Scientist: How does this antibody Fv sit on its target, a lipocalin-like domain-containing protein from Flavobacterium?

Target: MKKTALLFSLFLLLSSCSTTNKIGSAENALNGKWNWVSSSGGFIGKTITPASENKKTILEISNSTIKKYENGNLIFESKYAIKEEPSIYGNERKMILFENDMPKQSFEVKDNKLYLSEECNDCYQSEYVRLK

Starting design: VH: EVKLVESGGGLVKPGGSLKLSCAASGFNFLFWRMSWIRQTPEKRLEWVATIMADNLGTYYPDSVKGRFTISKDNARNTLYLQMSSLRSGDTALYYCTRRNNDIGALDVWGQGTTVTVSS VL: DVLMTQTPLSLPVSLGDQASISCRSSQSLLSKNGYNLLEWYLQKPGQSPKLLIYKASNRASGVPDRFSGSGSGTDFTLKISRVEAEDLGVYYCFQSVHLPLTFGSGTKLEIK

This is the structural model for those sequences.
């Protein structure tokens, strides 16, 4: 009885610590400058690129702040937080929650690539590459 | 509160052009998907255009594709519908609508602006 | 195009009656993400349409619980448990899965 309750309490503490470390690592991986490579989605699954849209997009991410530049112009800046939440795409995902009114986005960082997904039906999923 | 106000409607001859505007207030509409919906004199509702939040995706039914252009103006918090080669079948009350990202539905509608295409 | 068939086109009721409106689509409205993207809108006389139901069965904010939506795939129903005067108007179903996005032709809820 008491041993079972103790093991359950320890399991909860270990789960909490693991989650905190995972989020901190994710924020660290998100930091940097990112160049937009492509977005895919919409109702027909179309892929758009800087060439197809005549548009260059840079994300600068540091100090829990995301800045978005289009063709060199700052168009968006917000503080953000990371939280794991259920995703419209299934399973839990790491979410960028913006302090302003911008809707949340799920993300994954793999090697030198950042994948951002809008959490709405028939919206875009985007790929960025890290700038040096 | 959250509000959408359309303007720019009027009487126009077939083959003519017209530009509708939709002024948004109470939210930063540039981060939201926006649509134009029209209501015909017979009270049918027809989807006309949708623009994605980042100005990158636009979608139209075949009935207006190539004749109508939806766009956003970031500086003015305003949505536009540029209409050209107008036909009598384009006569309608034109609504500006916001698509809510969380629920995926048209949660805010303006009061509409009337376009009449007649000789 | 996805055809949205509403029945009946006119629904005369007495206040306090239960009302039921059907919407049938020519193609499944189940999205890739597992949601039935079927919405219901009410247009009261002299007003713009207002959202009632989203994702087939979820009430929008401020919508009374006498409204309920149900259905999946191609067959959907809107029910009003006890009709009130403020419920009178035209009800439209709408699908947002397939291009072009399409509305039903409407169902007018009116007093007998």
């Amino acid at each position: 009885m008491k041993k079972t309750a103790l093991l359950f309490s320890l399991f909860l503490l270990l789960s909490s610590c693991s989650t905190t470390n995972k989020i901190g690592s994710a924020e660290n991986a998100l930091n940097g400058k990112w160049n937009w490579v492509s977005s895919s989605g919409g109702f027909i699954g179309k892929t758009i690129t800087p060439a197809s849209e005549n548009k260059k997009t840079i994300l600068e991410i540091s100090n829990s702040t995301i800045k978005k530049y289009e063709n060199g112009n700052l168009i968006f800046e917000s503080k953000y937080a990371i939280k794991e939440e259920p995703s419209i795409y299934g399973n839990e995902r790491k979410m960028i929650l913006f302090e302003n009114d911008m809707p949340k986005q799920s993300f994954e960082v793999k090697d030198n690539k950042l994948y951002l997904s809008e959490e709405c039906n028939d919206c875009y999923q985007s790929e960025y590459v890290r700038l040096k | 509160e959250v509000k959408l106000v359309e303007s720019g409607g009027g009487l126009v001859k077939p083959g003519g052009s017209l530009k509708l505007s939709c002024a948004a207030s109470g939210f930063n509409f540039l981060f939201w998907r926006m649509s134009w919906i029209r209501q015909t004199p017979e009270k049918r509702l027809e989807w006309v255009a949708t623009i994605m939040a980042d100005n990158l995706g636009t979608y139209y039914p075949d009935s207006v594709k190539g004749r109508f252009t939806i766009s956003k103006d970031n500086a003015r918090n305003t949505l536009y519908l540029q209409m050209s080669s107008l036909r009598s079948g384009d006569t309608a009350l034109y609504y500006c609508t916001r698509r809510n990202n969380d629920i995926g539905a048209l949660d805010v509608w303006g009061q509409g602006t009337t376009v009449t295409v007649s000789s | 195009d996805v055809l949205m068939t509403q029945t009946p086109l006119s629904l005369p009721v007495s206040l306090g009656d239960q009302a039921s409106i059907s919407c049938r689509s020519s193609q499944s409205l189940l999205s890739k993400n597992g949601y039935n993207l079927l919405e219901w809108y009410l247009q009261k006389p002299g007003q713009s349409p207002k959202l009632l139901i989203y994702k087939a069965s979820n009430r929008a904010s401020g919508v009374p619980d006498r409204f309920s939506g149900s259905g999946s795939g191609t067959d959907f129903t809107l029910k009003i448990s006890r009709v009130e005067a403020e419920d009178l108007g035209v009800y439209y179903c709408f699908q947002s899965v397939h291009l072009p996005l399409t509305f039903g032709s409407g169902t007018k809820l009116e007093i007998k």

Colleague: All structures and outcomes here are computed, not measured, and may not reflect real binding. HC and LC mark the binder's heavy and light chains, each numbered sequentially.

HC Tyr59, LC Leu99 and LC Leu101 gather around target Phe43. Target Asn121 meets HC Arg33, LC Asn33 and LC Leu37. HC Phe31 lies against target Phe76 and Met102, while HC Trp32 and HC Asn101 cover target Pro103.

Scientist: What does HC Tyr59→Val do to affinity?

Colleague: It lowers predicted affinity. This CDR-H2 tyrosine rests against target Phe43, whereas the valine candidate cannot be placed reliably. Valine may be too short to replace the ring contact.

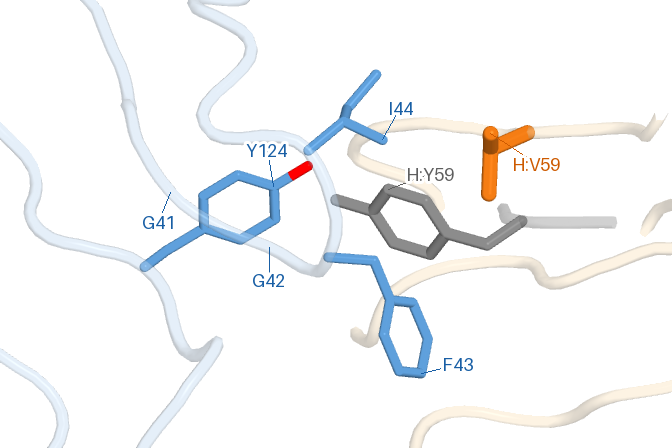
HC Tyr59→Val near target Phe43 and Tyr124, with the old side chain gray, the new one orange and target residues blue. Here and below, any dashes link polar atoms that lie close in one sampled model; the text follows the consensus of the predictions, so the two can differ.

Scientist: Does LC Ser31→Asn make it bind better?

Colleague: Yes, predicted binding goes up, making this the best design so far. In CDR-L1, serine only grazes target Asn121, while the longer amide hydrogen-bonds to it. LC Asn33 loses its own bond there, but backbone hydrogen bonds appear between HC Asn28 and target Asp101, and between HC Leu56 and target Tyr124.

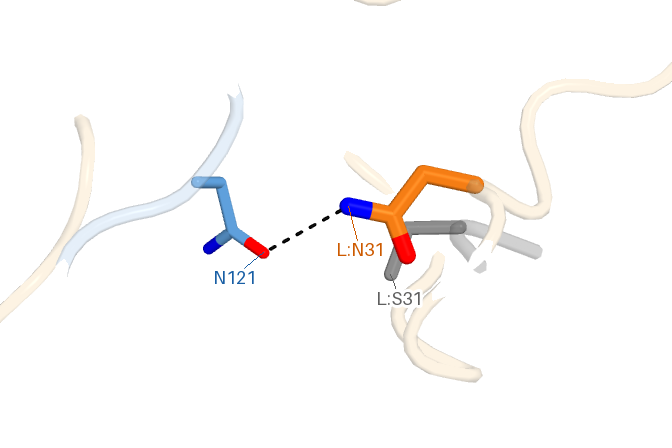
LC Ser31→Asn beside target Asn121.

Scientist: Would LC Leu37→Ile count as affinity-maturing?

Colleague: No, it erodes modelled affinity. Leucine in CDR-L1 fits against target Asn121, which isoleucine hardly reaches, perhaps because it branches nearer the backbone. HC Trp32 also loses its packing against target Pro103.

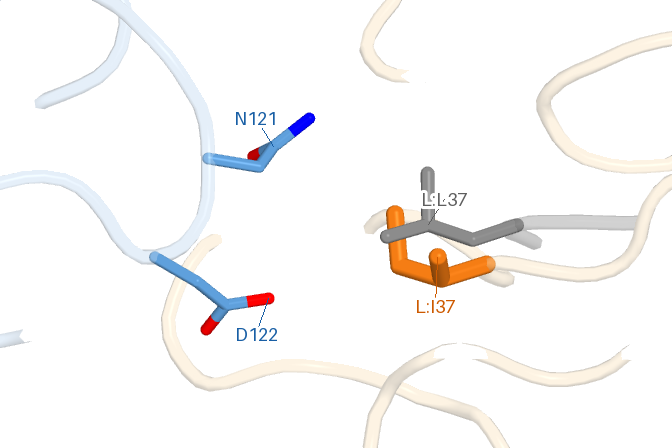
LC Leu37→Ile near target Asn121 and Asp122.

Scientist: Does LC Asn31→Tyr bind more tightly or more loosely than the best design so far?

Colleague: Far more loosely, by prediction. The ring leans on target Asp122 but gives up the hydrogen bond to target Asn121. Although LC Asn33 regains its bond, a compact amide seems to suit LC position 31 better.

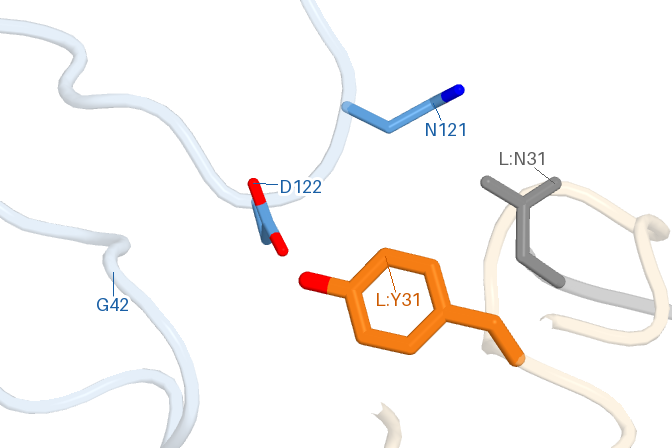
LC Asn31→Tyr near target Asn121 and Asp122.

Scientist: What happens to affinity with HC Asn101→Met?

Colleague: It is predicted to fall sharply. This CDR-H3 asparagine nestles against target Pro103 and Cys120. With methionine the pose is uncertain; the longer chain may not fit.

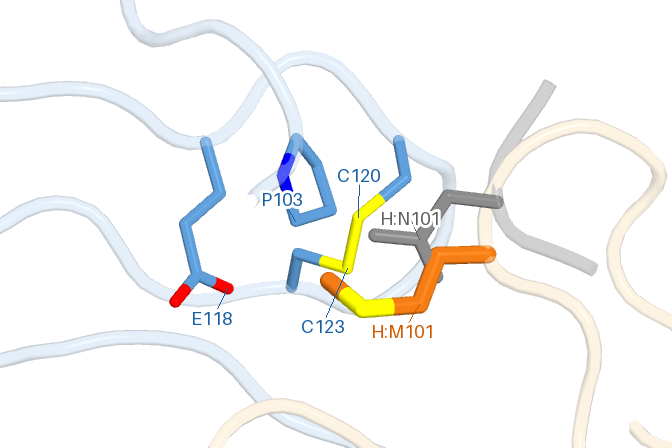
HC Asn101→Met near target Pro103 and Cys120.

Scientist: Does LC Ser96→Arg improve binding?

Colleague: No, computed binding is much worse. The CDR-L3 serine lightly brushes target Phe43 and Asp122. Arginine might seem a partner for that aspartate, but no dependable pose emerges, possibly for lack of room.

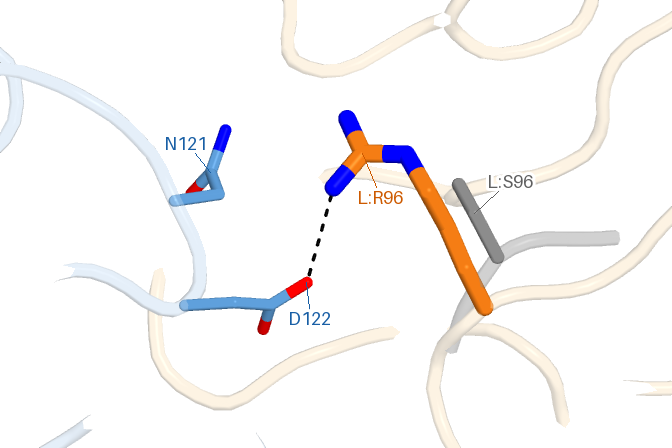
LC Ser96→Arg near target Asn121 and Asp122.

Scientist: Would HC Arg33→Gln mature affinity?

Colleague: No, expected affinity drops steeply. Arginine in CDR-H1 lies along target Cys120 and Cys123 and hydrogen-bonds to the backbone of target Asn121. Glutamine leaves the pose unresolved, suggesting that arginine's reach or charge matters.

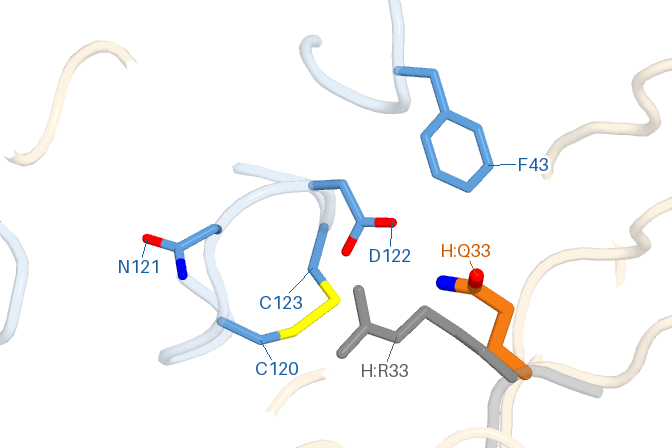
HC Arg33→Gln near target Cys120, Asn121 and Cys123.

Scientist: Is binding tighter or looser with HC Tyr59→Lys?

Colleague: Much looser, in the prediction, with no trustworthy pose. Lysine has length but, like valine, offers target Phe43 no aromatic face, which may be their shared problem.

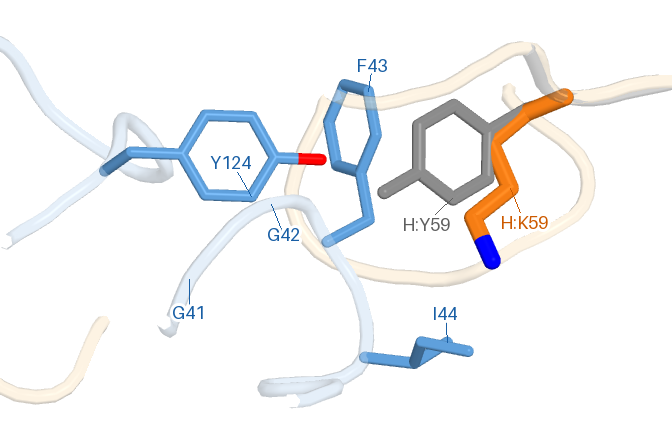
HC Tyr59→Lys, laid onto the earlier design's pose, near target Phe43 and Tyr124.

Scientist: What does LC Leu99→Gly do to affinity?

Colleague: It greatly lowers predicted affinity. This CDR-L3 leucine helps enclose target Phe43. The glycine candidate has no reliable placement; removing the side chain probably opens that hydrophobic enclosure.

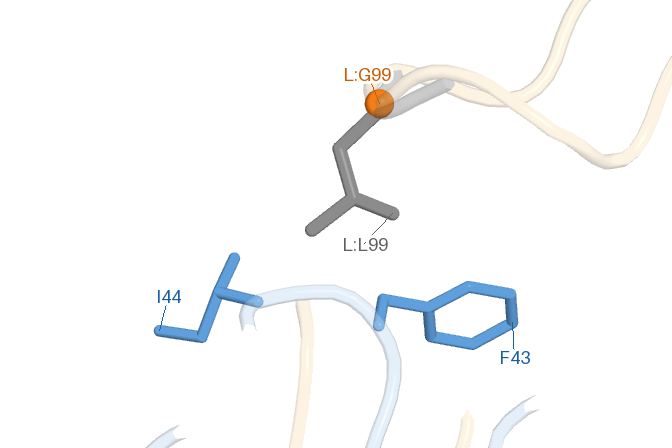
LC Leu99→Gly, laid onto the earlier design's pose, near target Phe43 and Ile44.

Scientist: Do HC Phe31→Ile and LC Ser96→Tyr together improve binding?

Colleague: No, modelled binding is far worse. The CDR-H1 phenylalanine covers target Phe76, Met102 and Pro103, while the serine skims target Phe43 and Asp122. The new pose is uncertain, and either losing one ring or adding the other could be responsible.

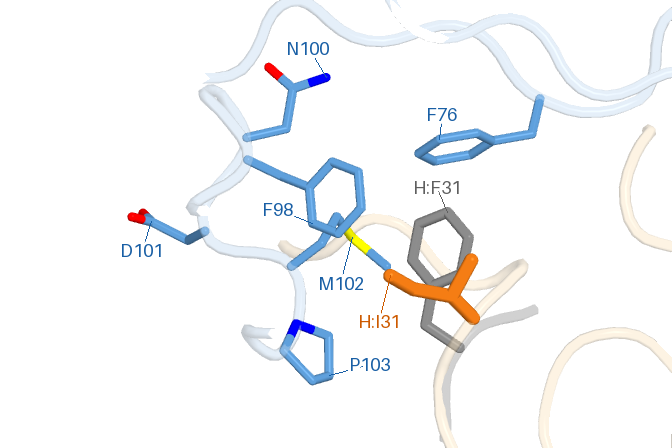
HC Phe31→Ile near target Phe76, Met102 and Pro103.

Scientist: Would HC Asp54→Lys with LC Tyr35→Gly be affinity-maturing?

Colleague: No, predicted affinity erodes badly. The CDR-H2 aspartate forms a salt bridge with target Lys68, which lysine would probably repel. The CDR-L1 tyrosine grazes target Ile88 and Asn121. No clear pose results, and the two effects cannot be separated.

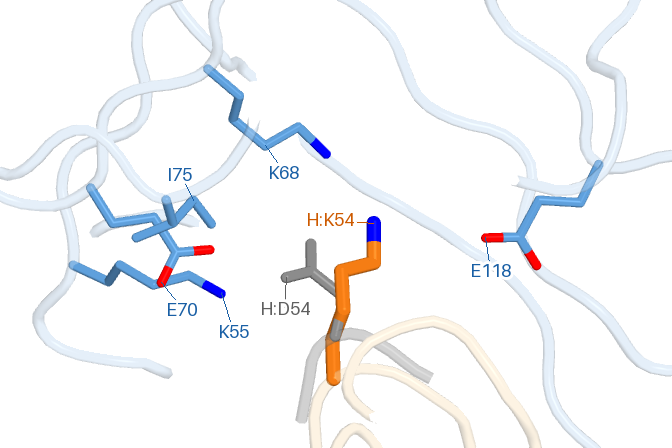
HC Asp54→Lys near target Lys55, Lys68 and Glu70.

Scientist: Does HC Tyr59→Arg with LC Lys55→Tyr bind more tightly or more loosely?

Colleague: Far more loosely, as computed, and its placement is doubtful. Target Phe43 again loses its aromatic partner. The CDR-L2 lysine makes only faint contact with target Asn121, but its replacement could also contribute.

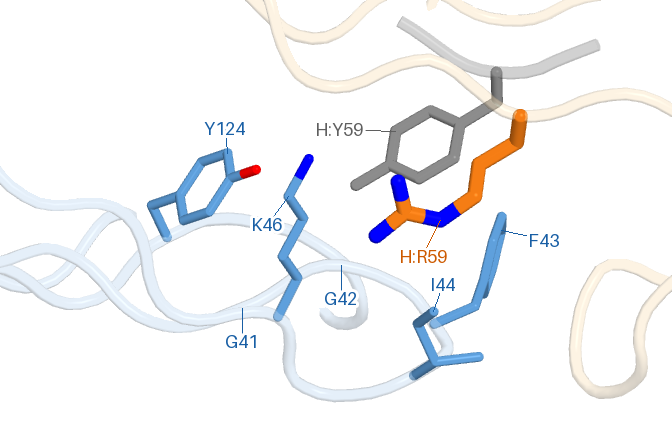
HC Tyr59→Arg near target Phe43, Lys46 and Tyr124.

Scientist: What do HC Asp54→Glu and HC Asp102→Glu do to affinity?

Colleague: They raise predicted affinity, and both join LC Asn31 in the best design so far. HC Glu54 keeps the salt bridge to target Lys68, loses a backbone hydrogen bond with target Lys55, and sits near the like charge of target Glu118 as well as Glu70. In CDR-H3, HC Glu102 just reaches target Glu119, where aspartate has no steady contact. These contacts do not explain the gain.

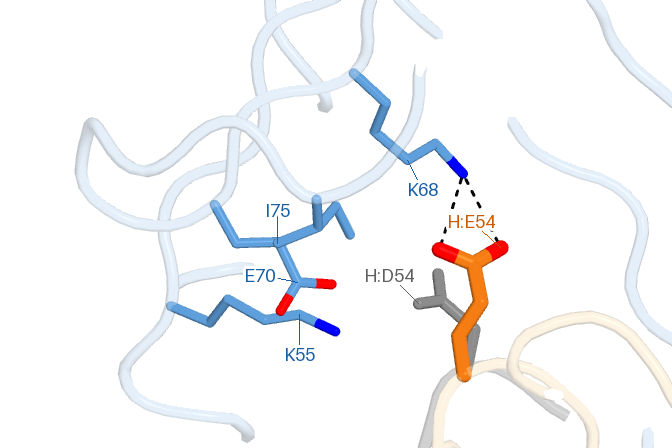
HC Asp54→Glu near target Lys55, Lys68 and Glu70.

Scientist: Does HC Ala53→Leu make it bind better?

Colleague: No, it is predicted to bind worse. Alanine in CDR-H2 scarcely meets target Glu118, while leucine presses against it, perhaps shielding the charge from water. HC Tyr59 also loses a hydrogen bond to the backbone of target Phe43.

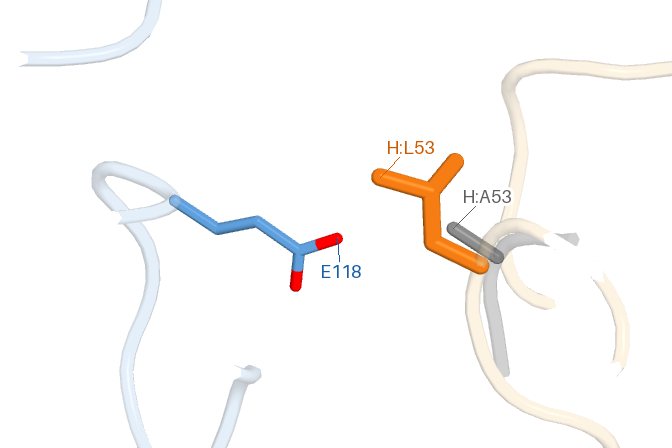
HC Ala53→Leu beside target Glu118.

Scientist: Would LC Leu99→Phe mature affinity?

Colleague: No, computed affinity declines. Phenylalanine keeps contact with target Phe43 and adds target Ile44, but HC Tyr59 again loses its bond to the target backbone. The larger ring may disturb the fit despite touching more.

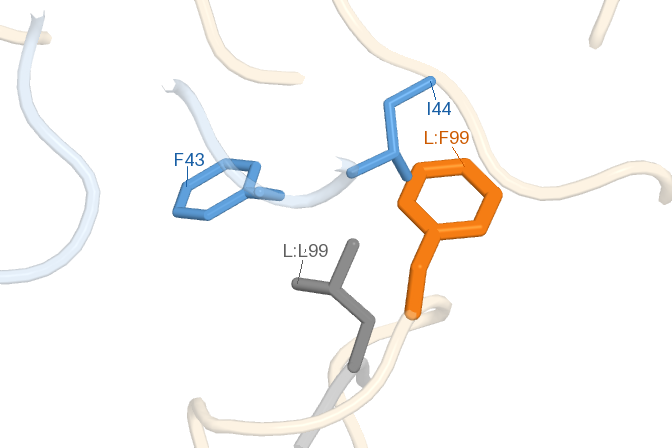
LC Leu99→Phe near target Phe43 and Ile44.

Scientist: Is binding tighter or looser with HC Leu30→Arg plus HC Arg33→Glu?

Colleague: Predicted binding is much looser. In CDR-H1, HC Arg30 contacts target Ile75 more fully than leucine does. HC Glu33, however, merely brushes target Phe43, giving up arginine's hold on target Cys120, Asn121 and Cys123. That loss fits the glutamine result, though this pair isolates neither change.

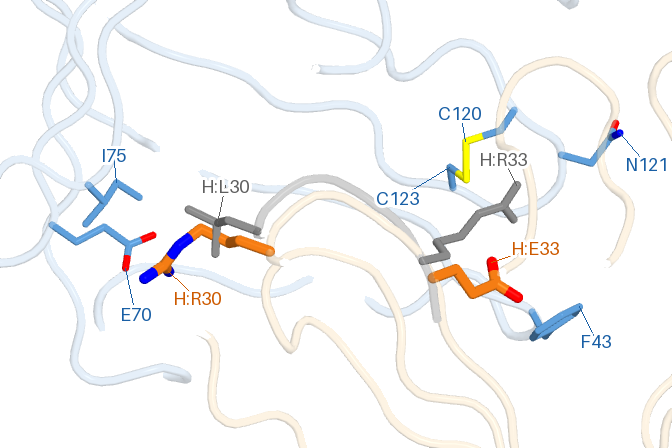
HC Arg33→Glu and HC Leu30→Arg near target Phe43, Ile75 and Asn121.

Scientist: What does HC Phe29→Val do to affinity?

Colleague: It raises predicted affinity greatly, so the change is kept. Neither residue at this CDR-H1 position steadily contacts the target, so the effect is presumably indirect, perhaps through loop shape. HC Arg33 and HC Met52 now both lie against target Phe43. The arginine also gains a hydrogen bond to the backbone of target Asp122 while losing its packing against target Cys123.

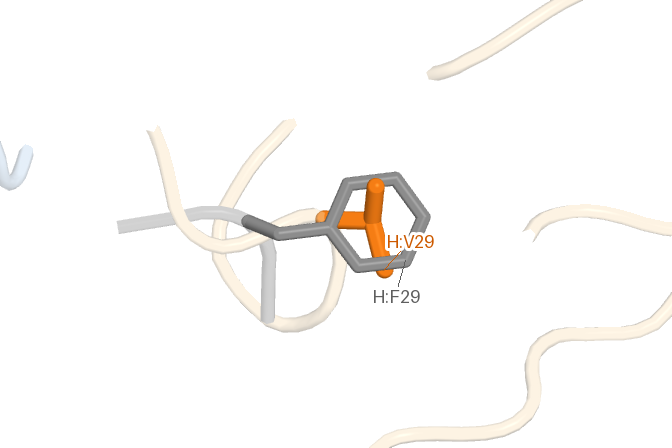
HC Phe29→Val, with no target residue close enough to be drawn.

Scientist: Which candidate is best overall?

Colleague: The one combining LC Ser31→Asn, HC Asp54→Glu, HC Asp102→Glu and HC Phe29→Val. It is predicted to bind far better than the starting design, with a confidently modelled interface.

Final design: VH: EVKLVESGGGLVKPGGSLKLSCAASGFNVLFWRMSWIRQTPEKRLEWVATIMAENLGTYYPDSVKGRFTISKDNARNTLYLQMSSLRSGDTALYYCTRRNNEIGALDVWGQGTTVTVSS VL: DVLMTQTPLSLPVSLGDQASISCRSSQSLLNKNGYNLLEWYLQKPGQSPKLLIYKASNRASGVPDRFSGSGSGTDFTLKISRVEAEDLGVYYCFQSVHLPLTFGSGTKLEIK

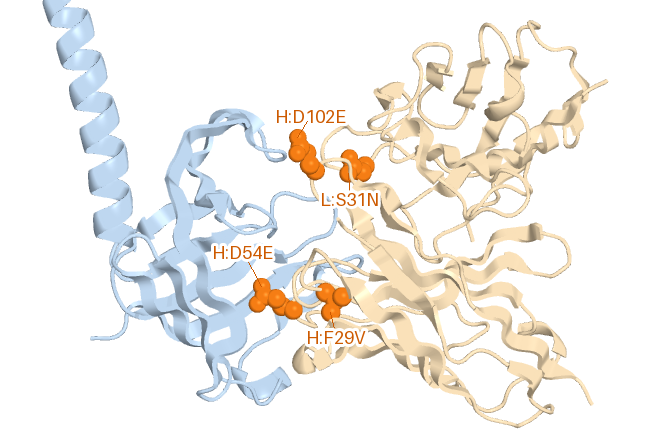
The final complex, with the target pale blue, the binder pale orange and side chains that differ from the start as orange spheres.

Scientist: What does this target want from a binder?

Colleague: The predictions favor enclosing target Phe43 with an aromatic HC Tyr59 and medium-sized hydrophobic residues: LC Leu99, LC Leu101 and HC Met52. Around target Asn121, they favor hydrogen bonds from LC Asn31, HC Arg33 and HC Arg99, with LC Leu37 alongside. HC Phe31, HC Trp32 and a compact HC Asn101 cover the target's Phe76, Met102 and Pro103 patch, and an acidic HC position 54 pairs with target Lys68. Behind the interface, valine is preferred to phenylalanine at HC position 29.

They argue against removing the HC Tyr59 ring or HC Arg33, replacing the leucines at LC positions 37 and 99, and putting bulky residues at HC positions 53 and 101 or LC positions 31 and 96.